A helical minibinder against a papain-like protease from Paraburkholderia

A tryptophan, with its broad, flat indole ring, was the most distinctive residue of this site. It sat on a strand, among loops bearing a mix of aliphatic, aromatic and acidic side chains. The target was a papain-like cysteine protease family protein from Paraburkholderia, or possibly one domain of it.

Target sequence: MFNQIPQIDLPHQPPGPEPFRTVPISIEHQLQSEWCWAAVAVAINALLPRSPGMTQCTIASQMTGGDCCNDGESDICNQPKDLADVLHLMGFDVQIGDVKSVEELADRIARKCAVAVRVSWPDGSGHFLLVTGVEDVQNLTEIKDILIADPIYGSGVCSYQDLQTDYLKQGGIWSNTYFPE

Starting binder, 64 residues: MSEEELREVLGYKSFRQLMHLKEAYPEEYEEFKRRVEEAFEKGDTEALKALKKEIFRAVIEKLQ

Co-folded model of the target and the binder:
Amino acid sequence: MFNQIPQIDLPHQPPGPEPFRTVPISIEHQLQSEWCWAAVAVAINALLPRSPGMTQCTIASQMTGGDCCNDGESDICNQPKDLADVLHLMGFDVQIGDVKSVEELADRIARKCAVAVRVSWPDGSGHFLLVTGVEDVQNLTEIKDILIADPIYGSGVCSYQDLQTDYLKQGGIWSNTYFPE
Amino acid sequence: MSEEELREVLGYKSFRQLMHLKEAYPEEYEEFKRRVEEAFEKGDTEALKALKKEIFRAVIEKLQ
């Protein structure tokens, strides 16, 4: 856990350890407790703009109908949203899938394309984060570590196994993958 | 209150955030733990909701 205390680096670049291939995407801290979807969407839009100038609160205002740049903590504004719905609203086409192989992740990263994932907690609630890198190894089947950017915990190293079955050592399970275009 | 009980009261998101504080900021963790226990004993669901938001804010501030 201490080796993986991530830092969120606004907005100039993700950390890129020399042994990883990376996408140049960074993520802001989520501004409200339920706004992982907004922070992930802003990061994706910075990489591939479909809705220039959108911020977390303006995305939330459009998703909820609330005045979320002035009232973001309200129950209307601070609620869970489906990331695919958010990205569709912003103008992305989104391929939605289940867990991806390390080879599929490596292919997306090599093409400098965004990868977002949903983690399910044992109580059924969810969380969104980005996969921003994979180990730079010749044999892709030997990839064990990936880079992530989490809008609460920032950028850090995560094992591919832990993302699948025990994210943050807290029982989070990788449930969905989002390839925005 | 045990860590398992805290997890059941707070849910996994807020519990994980609180455990993050325990490791690096134990005084702040103990104060949050006390307040969660008090709110739970009183059945004060609005206080629990507010505490979850406060825990989130504390985690974000500590990552700065």

Every structure and outcome here came from computation, and none from experiment.

The binder approached with its second and fourth helices. Helix 2 lay against the target's Trp121 and reached toward its N-terminal segment, while helix 4 covered the target loop from His29 to Ser33 and extended to Glu73 and Asp75. Each design added substitutions to the best binder so far, which we will call the parent.

Design 1. We began with Y12Q and F56H. On helix 2, the binder's Tyr12 had packed against the target's Trp121, Pro122 and Asp123. On helix 4, its Phe56 had rested on the target's Gln30, Leu31, Gln32, Ser33 and Ile152. For this mutant, predicted binding was greatly diminished, and the parent stayed. No reliable pose emerged, so there were no new contacts to inspect. Both substitutions made a well-packed position smaller and more polar, and either could have caused the loss.

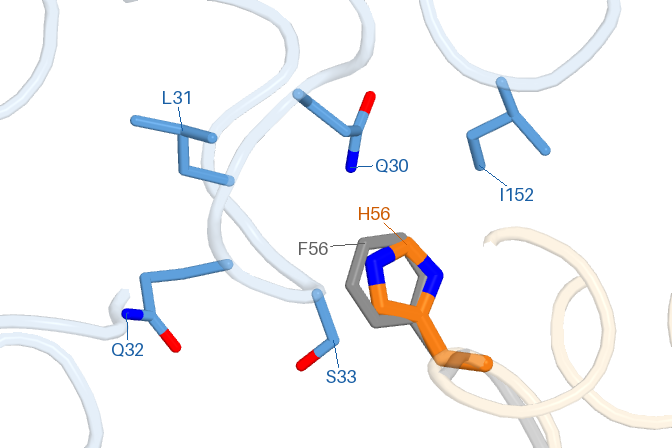
F56H, with the variant laid onto the earlier design's pose, beside the target's Gln30 to Ser33 and Ile152; in all close-ups the old side chain is gray, the new one orange and the target's residues blue. Only one of the repeated predictions is pictured each time, with dashes for its possible hydrogen bonds; the text goes by what most predictions agree on, which may be fewer bonds.

Design 2. V59T put a hydroxyl in place of a methyl on helix 4, where the binder's Val59 had only grazed the target's Ile152 and Tyr153. With V59T included, the binder was predicted to track the parent closely, and valine was kept. Thr59 made no lasting contact, although the binder's Phe15 and Glu23 now met the target's Ile5 and Gln7, respectively. A position so peripheral probably had little to lose from added polarity.

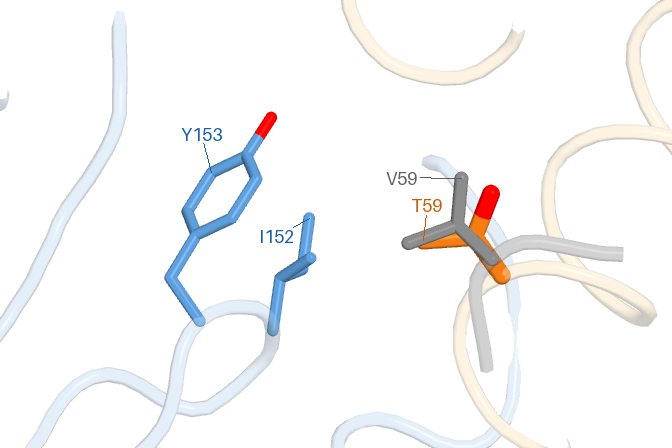
V59T beside the target's Ile152 and Tyr153.

Design 3. Next came K13Y and I60Y. The binder's Lys13 had formed a salt bridge with the target's Glu34, packed on Trp121 and hydrogen-bonded to the backbone of Gly126. Its Ile60 had lain against the target's His29 and Ile152. Once the tyrosines were introduced, the modelled interaction weakened sharply, and the pair was dropped. The complex could not be placed with confidence. A rigid aromatic ring may have been too bulky at either position, but their effects could not be separated.

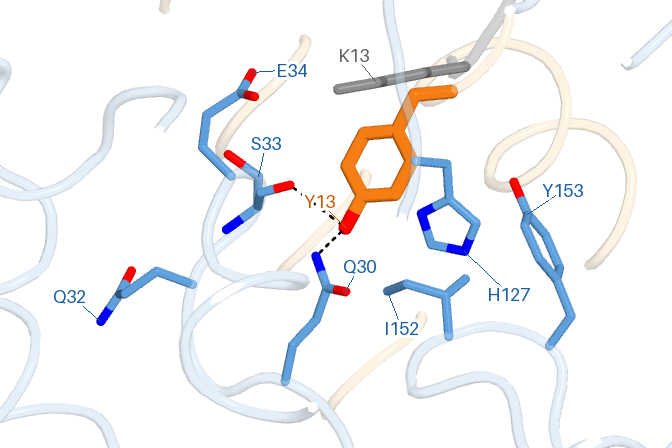
K13Y among the target's Gln30, Gln32, Ser33, Glu34, His127, Ile152 and Tyr153.

Design 4. H20F changed a single ring on helix 2, where the binder's His20 had packed on the target's Ile5 and Tyr153. In this variant, predicted recognition of the target was far better, and it became the parent. Phe20 now packed on the target's Ile8. Elsewhere, the binder's Glu23 met the target's Gln7, and its Gln64 lost a hydrogen bond to the target's His29. The likely explanation was that this aliphatic part of the target suited a nonpolar ring, which has no nitrogens to strip of water on burial.

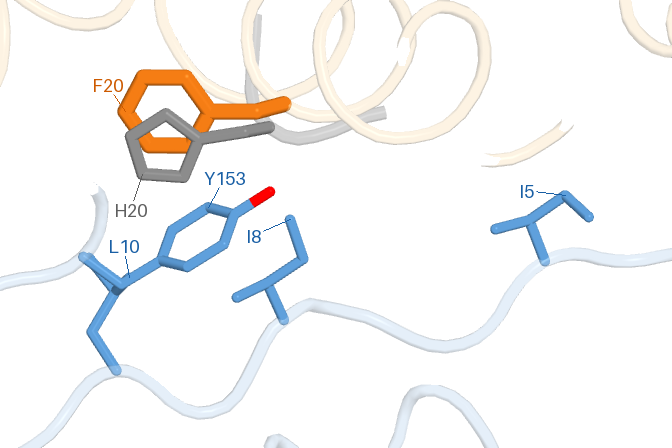
H20F with the target's Ile5, Ile8, Leu10 and Tyr153.

Design 5. M19F and E23T fell on the same stretch of helix 2. The binder's Met19 had no consistent partner, while its Glu23 had leaned on the target's Gln7. The mutant's predicted binding was greatly diminished, so neither substitution went forward. There was no trustworthy pose to explain why. A stiff ring might have crowded the interface, or threonine, which is short and less comfortable in a helix, might have served poorly in place of glutamate.

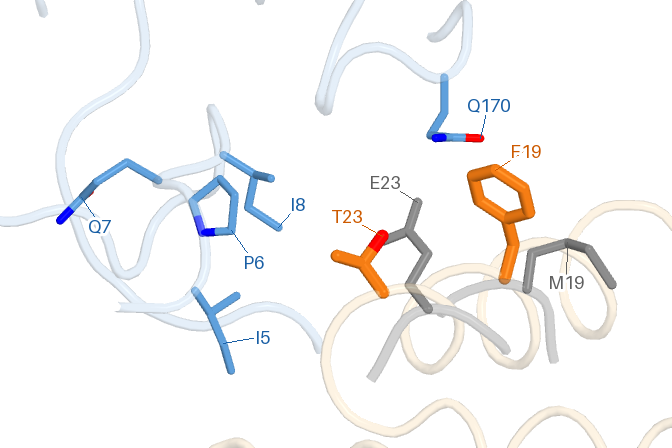
M19F and E23T near the target's Ile5, Pro6, Gln7, Ile8 and Gln170.

Design 6. L63N placed an amide at the end of helix 4, where the parent's Leu63 had packed on the target's Tyr153. With this substitution, the binder was expected to underperform the parent by a wide margin, and leucine stayed. Asn63 still touched Tyr153, and its backbone hydrogen-bonded to the target's His29, while the binder's Tyr12 lost a backbone hydrogen bond to the target's Asp123. In this setting the amide may have given up nonpolar packing without finding a partner of its own, though the contacts hardly explained so large a drop.

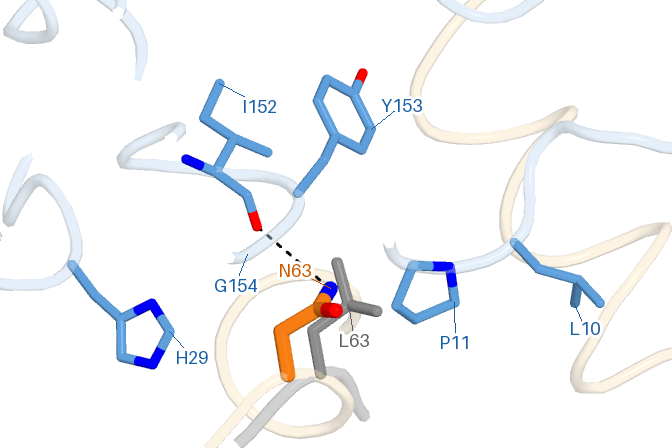
L63N among the target's Leu10, Pro11, His29, Ile152, Tyr153 and Gly154.

Design 7. F15L and R57H touched both helices. The binder's Phe15 had packed on the target's Ile5. Its Arg57 had hydrogen-bonded to the target's Gln32 and Leu31 backbone, and formed a salt bridge with Glu73. Once both were introduced, the computed interaction persisted essentially unaltered, and the parent remained. Leu15 kept the contact with Ile5, His57 retained only a hydrogen bond to Glu73, and the binder's Lys13 let go of the target's Gly126 backbone. The arginine's network apparently mattered less than its appearance suggested.

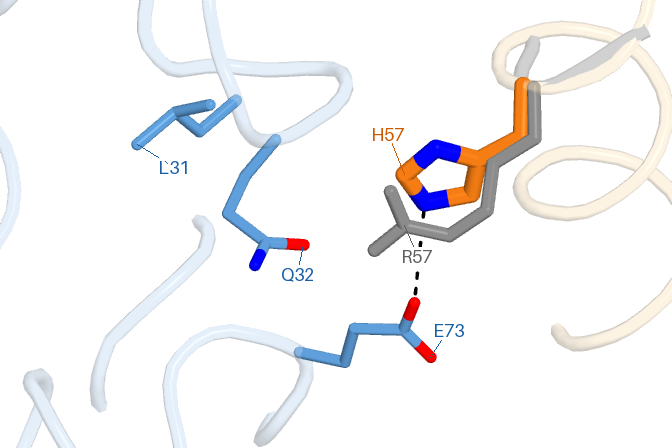
R57H beside the target's Leu31, Gln32 and Glu73.

Design 8. E3D was paired with Y12L. On helix 1, the binder's Glu3 had just brushed the target's Ile5. Its Tyr12 had packed on the target's Trp121, Pro122 and Asp123, with hydrogen bonds from its own backbone to Asp123 and from its side chain to the Gln170 backbone. In this variant, predicted recognition was far poorer, and the parent stood. No dependable pose was found. Leucine's side chain cannot hydrogen-bond, which may have mattered on this partly polar surface, but a contribution from E3D could not be excluded.

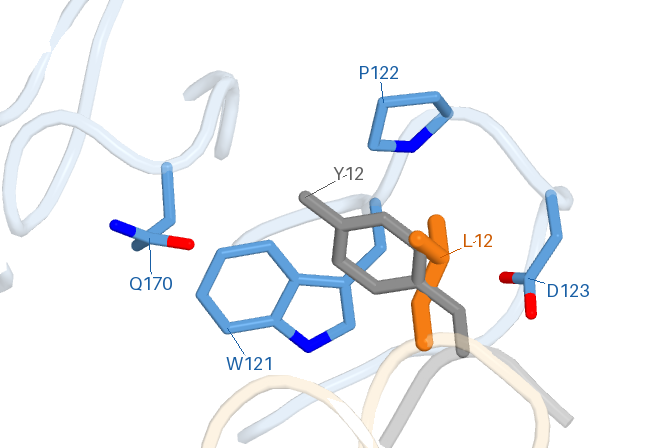
Y12L with the target's Trp121, Pro122, Asp123 and Gln170.

Design 9. Y12S replaced that same tyrosine beside the target's Trp121, while K53E reversed a charge on helix 4, where the binder's Lys53 had hydrogen-bonded to the target's Glu73 backbone. The mutant's predicted binding was enhanced, and both substitutions were carried forward. The pose shifted. Ser12 still packed on Trp121 and Asp123, and hydrogen-bonded to both the side chain and backbone of Asp123, while Glu53 bonded to the target's Ser33. The binder's Arg16 gained packing on the target's Tyr153 and Leu168, and its Leu63 backbone reached the target's His29, although the Lys13 bond to the target's Gly126 and the Glu23 contact with the target's Gln7 were lost. A small hydroxyl side chain may have allowed a closer fit than glutamine or leucine could, but neither substitution was tested alone.

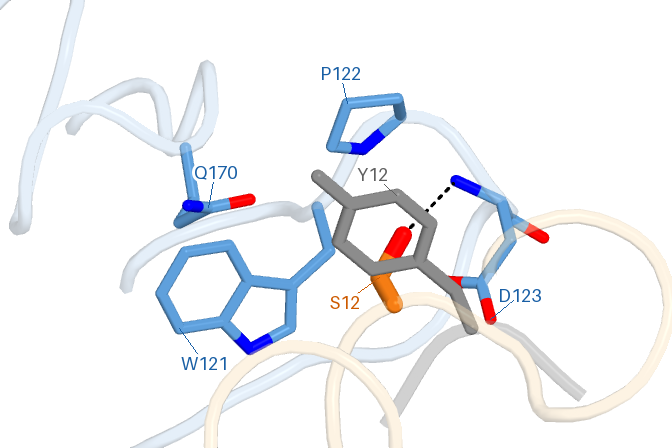
Y12S with the target's Trp121, Pro122, Asp123 and Gln170.

Design 10. L63N returned on the new parent, whose Leu63 had packed on the target's Tyr153 and made that backbone bond to His29. With it included, the binder was predicted to underperform the parent, and it was set aside. The pose moved again. Asn63 kept only Tyr153, which the binder's Phe20 and Val59 also met, and its Lys13 found the target's Ser33 backbone. Meanwhile the binder's Ser12 lost its packing on the target's Trp121 and part of its bonding to Asp123. The rearrangement seemed to cost more at that distant site than it recovered.

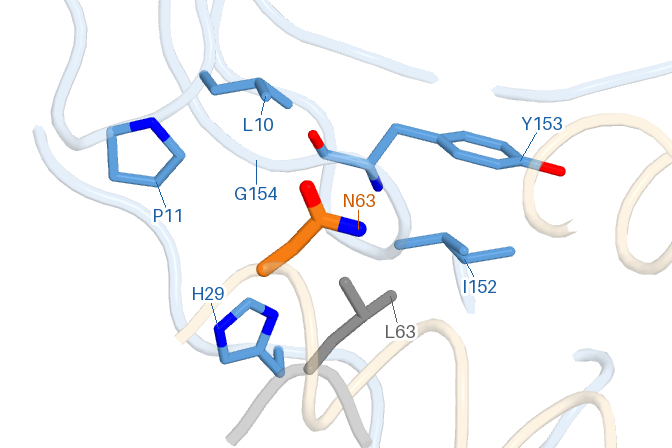
L63N with the target's Leu10, Pro11, His29 and Ile152 to Gly154.

Design 11. Here R16T accompanied L63N. On helix 2, the binder's Arg16 had packed on the target's Tyr153, Leu168 and Gln170, and Leu63 had the contacts just described. Once the pair was introduced, the modelled interaction strengthened, giving a new parent. Thr16 packed on the target's Trp121, Tyr153 and Gln170, and the Asn63 side chain now hydrogen-bonded to the target's Ile152 backbone. The binder's Lys13, Phe15 and Met19 gained contacts with the target's Ser125, Ile5 and Gln170, respectively, while its Ile60 left the target's Ile152. Since L63N alone had hurt this same parent, R16T made the difference, either by itself or through the combination. Perhaps the compact threonine let the binder settle where the amide could find a partner.

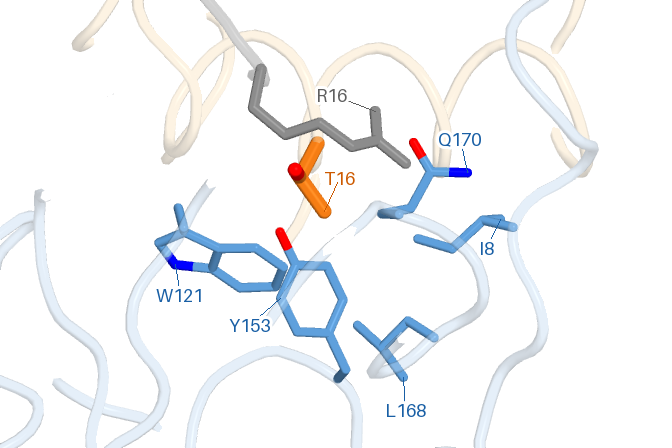
R16T among the target's Ile8, Trp121, Tyr153, Leu168 and Gln170.

Design 12. Q17E and K49R followed. The binder's Gln17 had hydrogen-bonded through its backbone to the target's Tyr153, and its Lys49 had formed a salt bridge with the target's Asp75. In this variant, predicted recognition was intact but no better, so the parent was retained. Both interactions survived, plausibly because a backbone bond asks little of the side chain and arginine supplies the same charge as lysine.

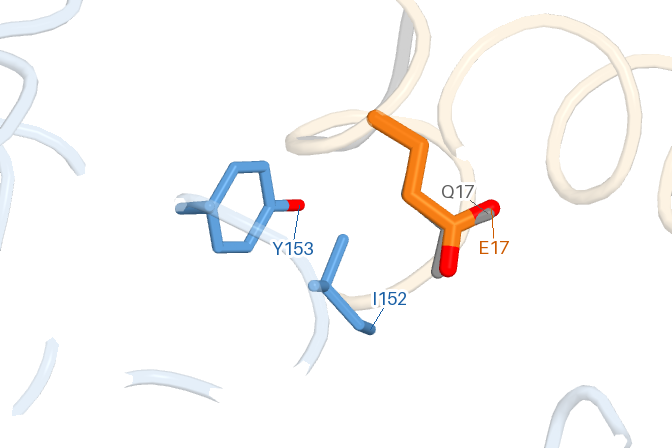
Q17E beside the target's Ile152 and Tyr153.

Design 13. K13S shortened one side chain and N63Q lengthened another. The binder's Lys13 had paired with the target's Glu34 and packed on Trp121 and Ser125, while its Asn63 had bonded to the target's Ile152 backbone. The mutant's predicted binding was preserved, and the parent did not change. Ser13 only skimmed the target. Gln63 kept the backbone bond and added packing on the target's His29, and the binder's Gln17 packed on the target's Tyr153. Either the salt bridge was dispensable or these additions offset its loss.

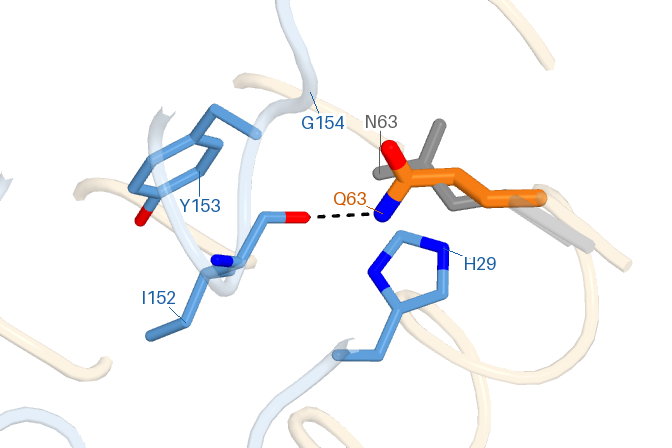
N63Q with the target's His29, Ile152, Tyr153 and Gly154.

Design 14. E53Q removed the charge from the binder's Glu53, which had hydrogen-bonded to the target's Ser33. With E53Q included, the binder was expected to stay level with the parent, and glutamate was kept. Gln53 made the same bond, suggesting that a hydrogen-bonding group sufficed here without a negative charge.

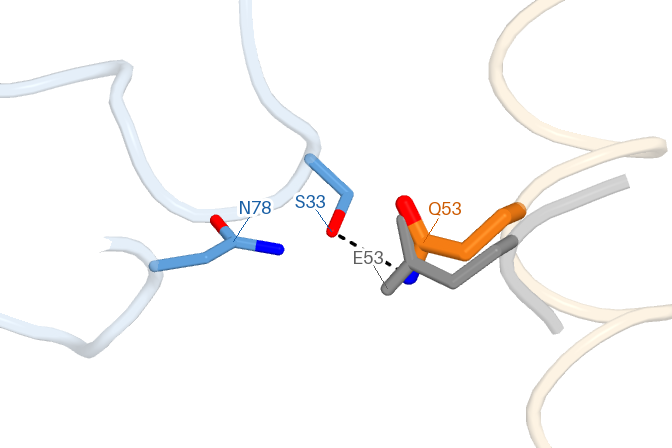
E53Q beside the target's Ser33 and Asn78.

Design 15. F15V and E23D trimmed helix 2. The binder's Phe15 had packed on the target's Ile5, and its Glu23 had packed on the target's Gln7 and Ile8 while hydrogen-bonding to Gln7. Once both were introduced, the computed interaction remained much the same, and neither was adopted. Val15 had no stable contact, Asp23 kept the packing without the hydrogen bond, and the binder's Ile60 regained the target's Ile152. This edge of the interface appeared to tolerate shorter side chains.

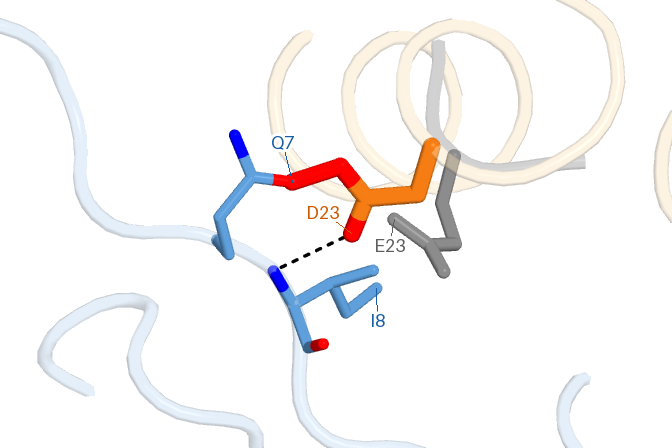
E23D beside the target's Gln7 and Ile8.

The best binder overall was design 11, carrying Y12S, R16T, H20F, K53E and L63N. It was predicted to bind far better than the starting design, with a confidently modelled interface.

Final sequence: MSEEELREVLGSKSFTQLMFLKEAYPEEYEEFKRRVEEAFEKGDTEALKALKEEIFRAVIEKNQ

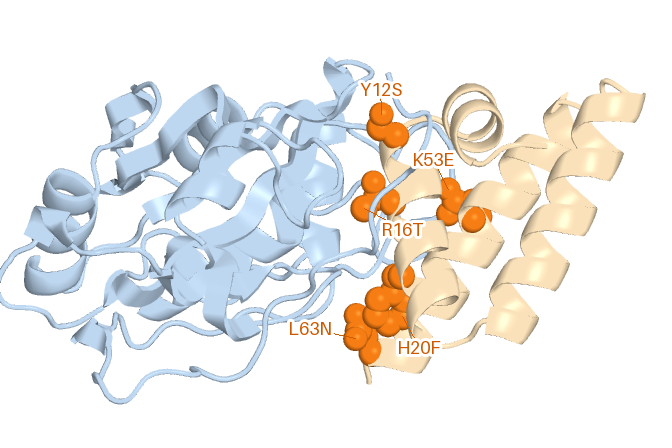
The whole final complex, with the target pale blue, the binder pale orange and the side chains that differ from the start as orange spheres.

So what did this target want? On the binder's helix 2, the predictions most clearly favored a nonpolar ring at position 20, facing the target's aliphatic N-terminal segment, where it finally rested on Leu10. Around the target's Trp121 they favored small hydroxyl-bearing residues, each introduced with a partner substitution: serine at 12 to engage the target's Asp123, and threonine at 16 to pack against its Trp121, Tyr153 and Gln170.

On helix 4, the favored designs kept Phe56 and Ile60 against the target loop beginning at His29, though neither was tested alone. Glutamate or glutamine at 53 served the target's Ser33, and a positive residue at 49 paired with its Asp75. An amide at 63 could bond to the target's Ile152 backbone, but was favored only alongside Thr16. Binder positions 15, 17, 57 and 59 tolerated the changes tried, as did 13 and 23 when shortened to serine and aspartate.

The predictions argued against L63N with Arg16 still in place, and against the pairs Y12Q with F56H, K13Y with I60Y, M19F with E23T, and E3D with Y12L. Overall they favored nonpolar packing on the target's aliphatic patch and compact polar residues around its tryptophan, with each substitution judged in the context of the rest of the binder.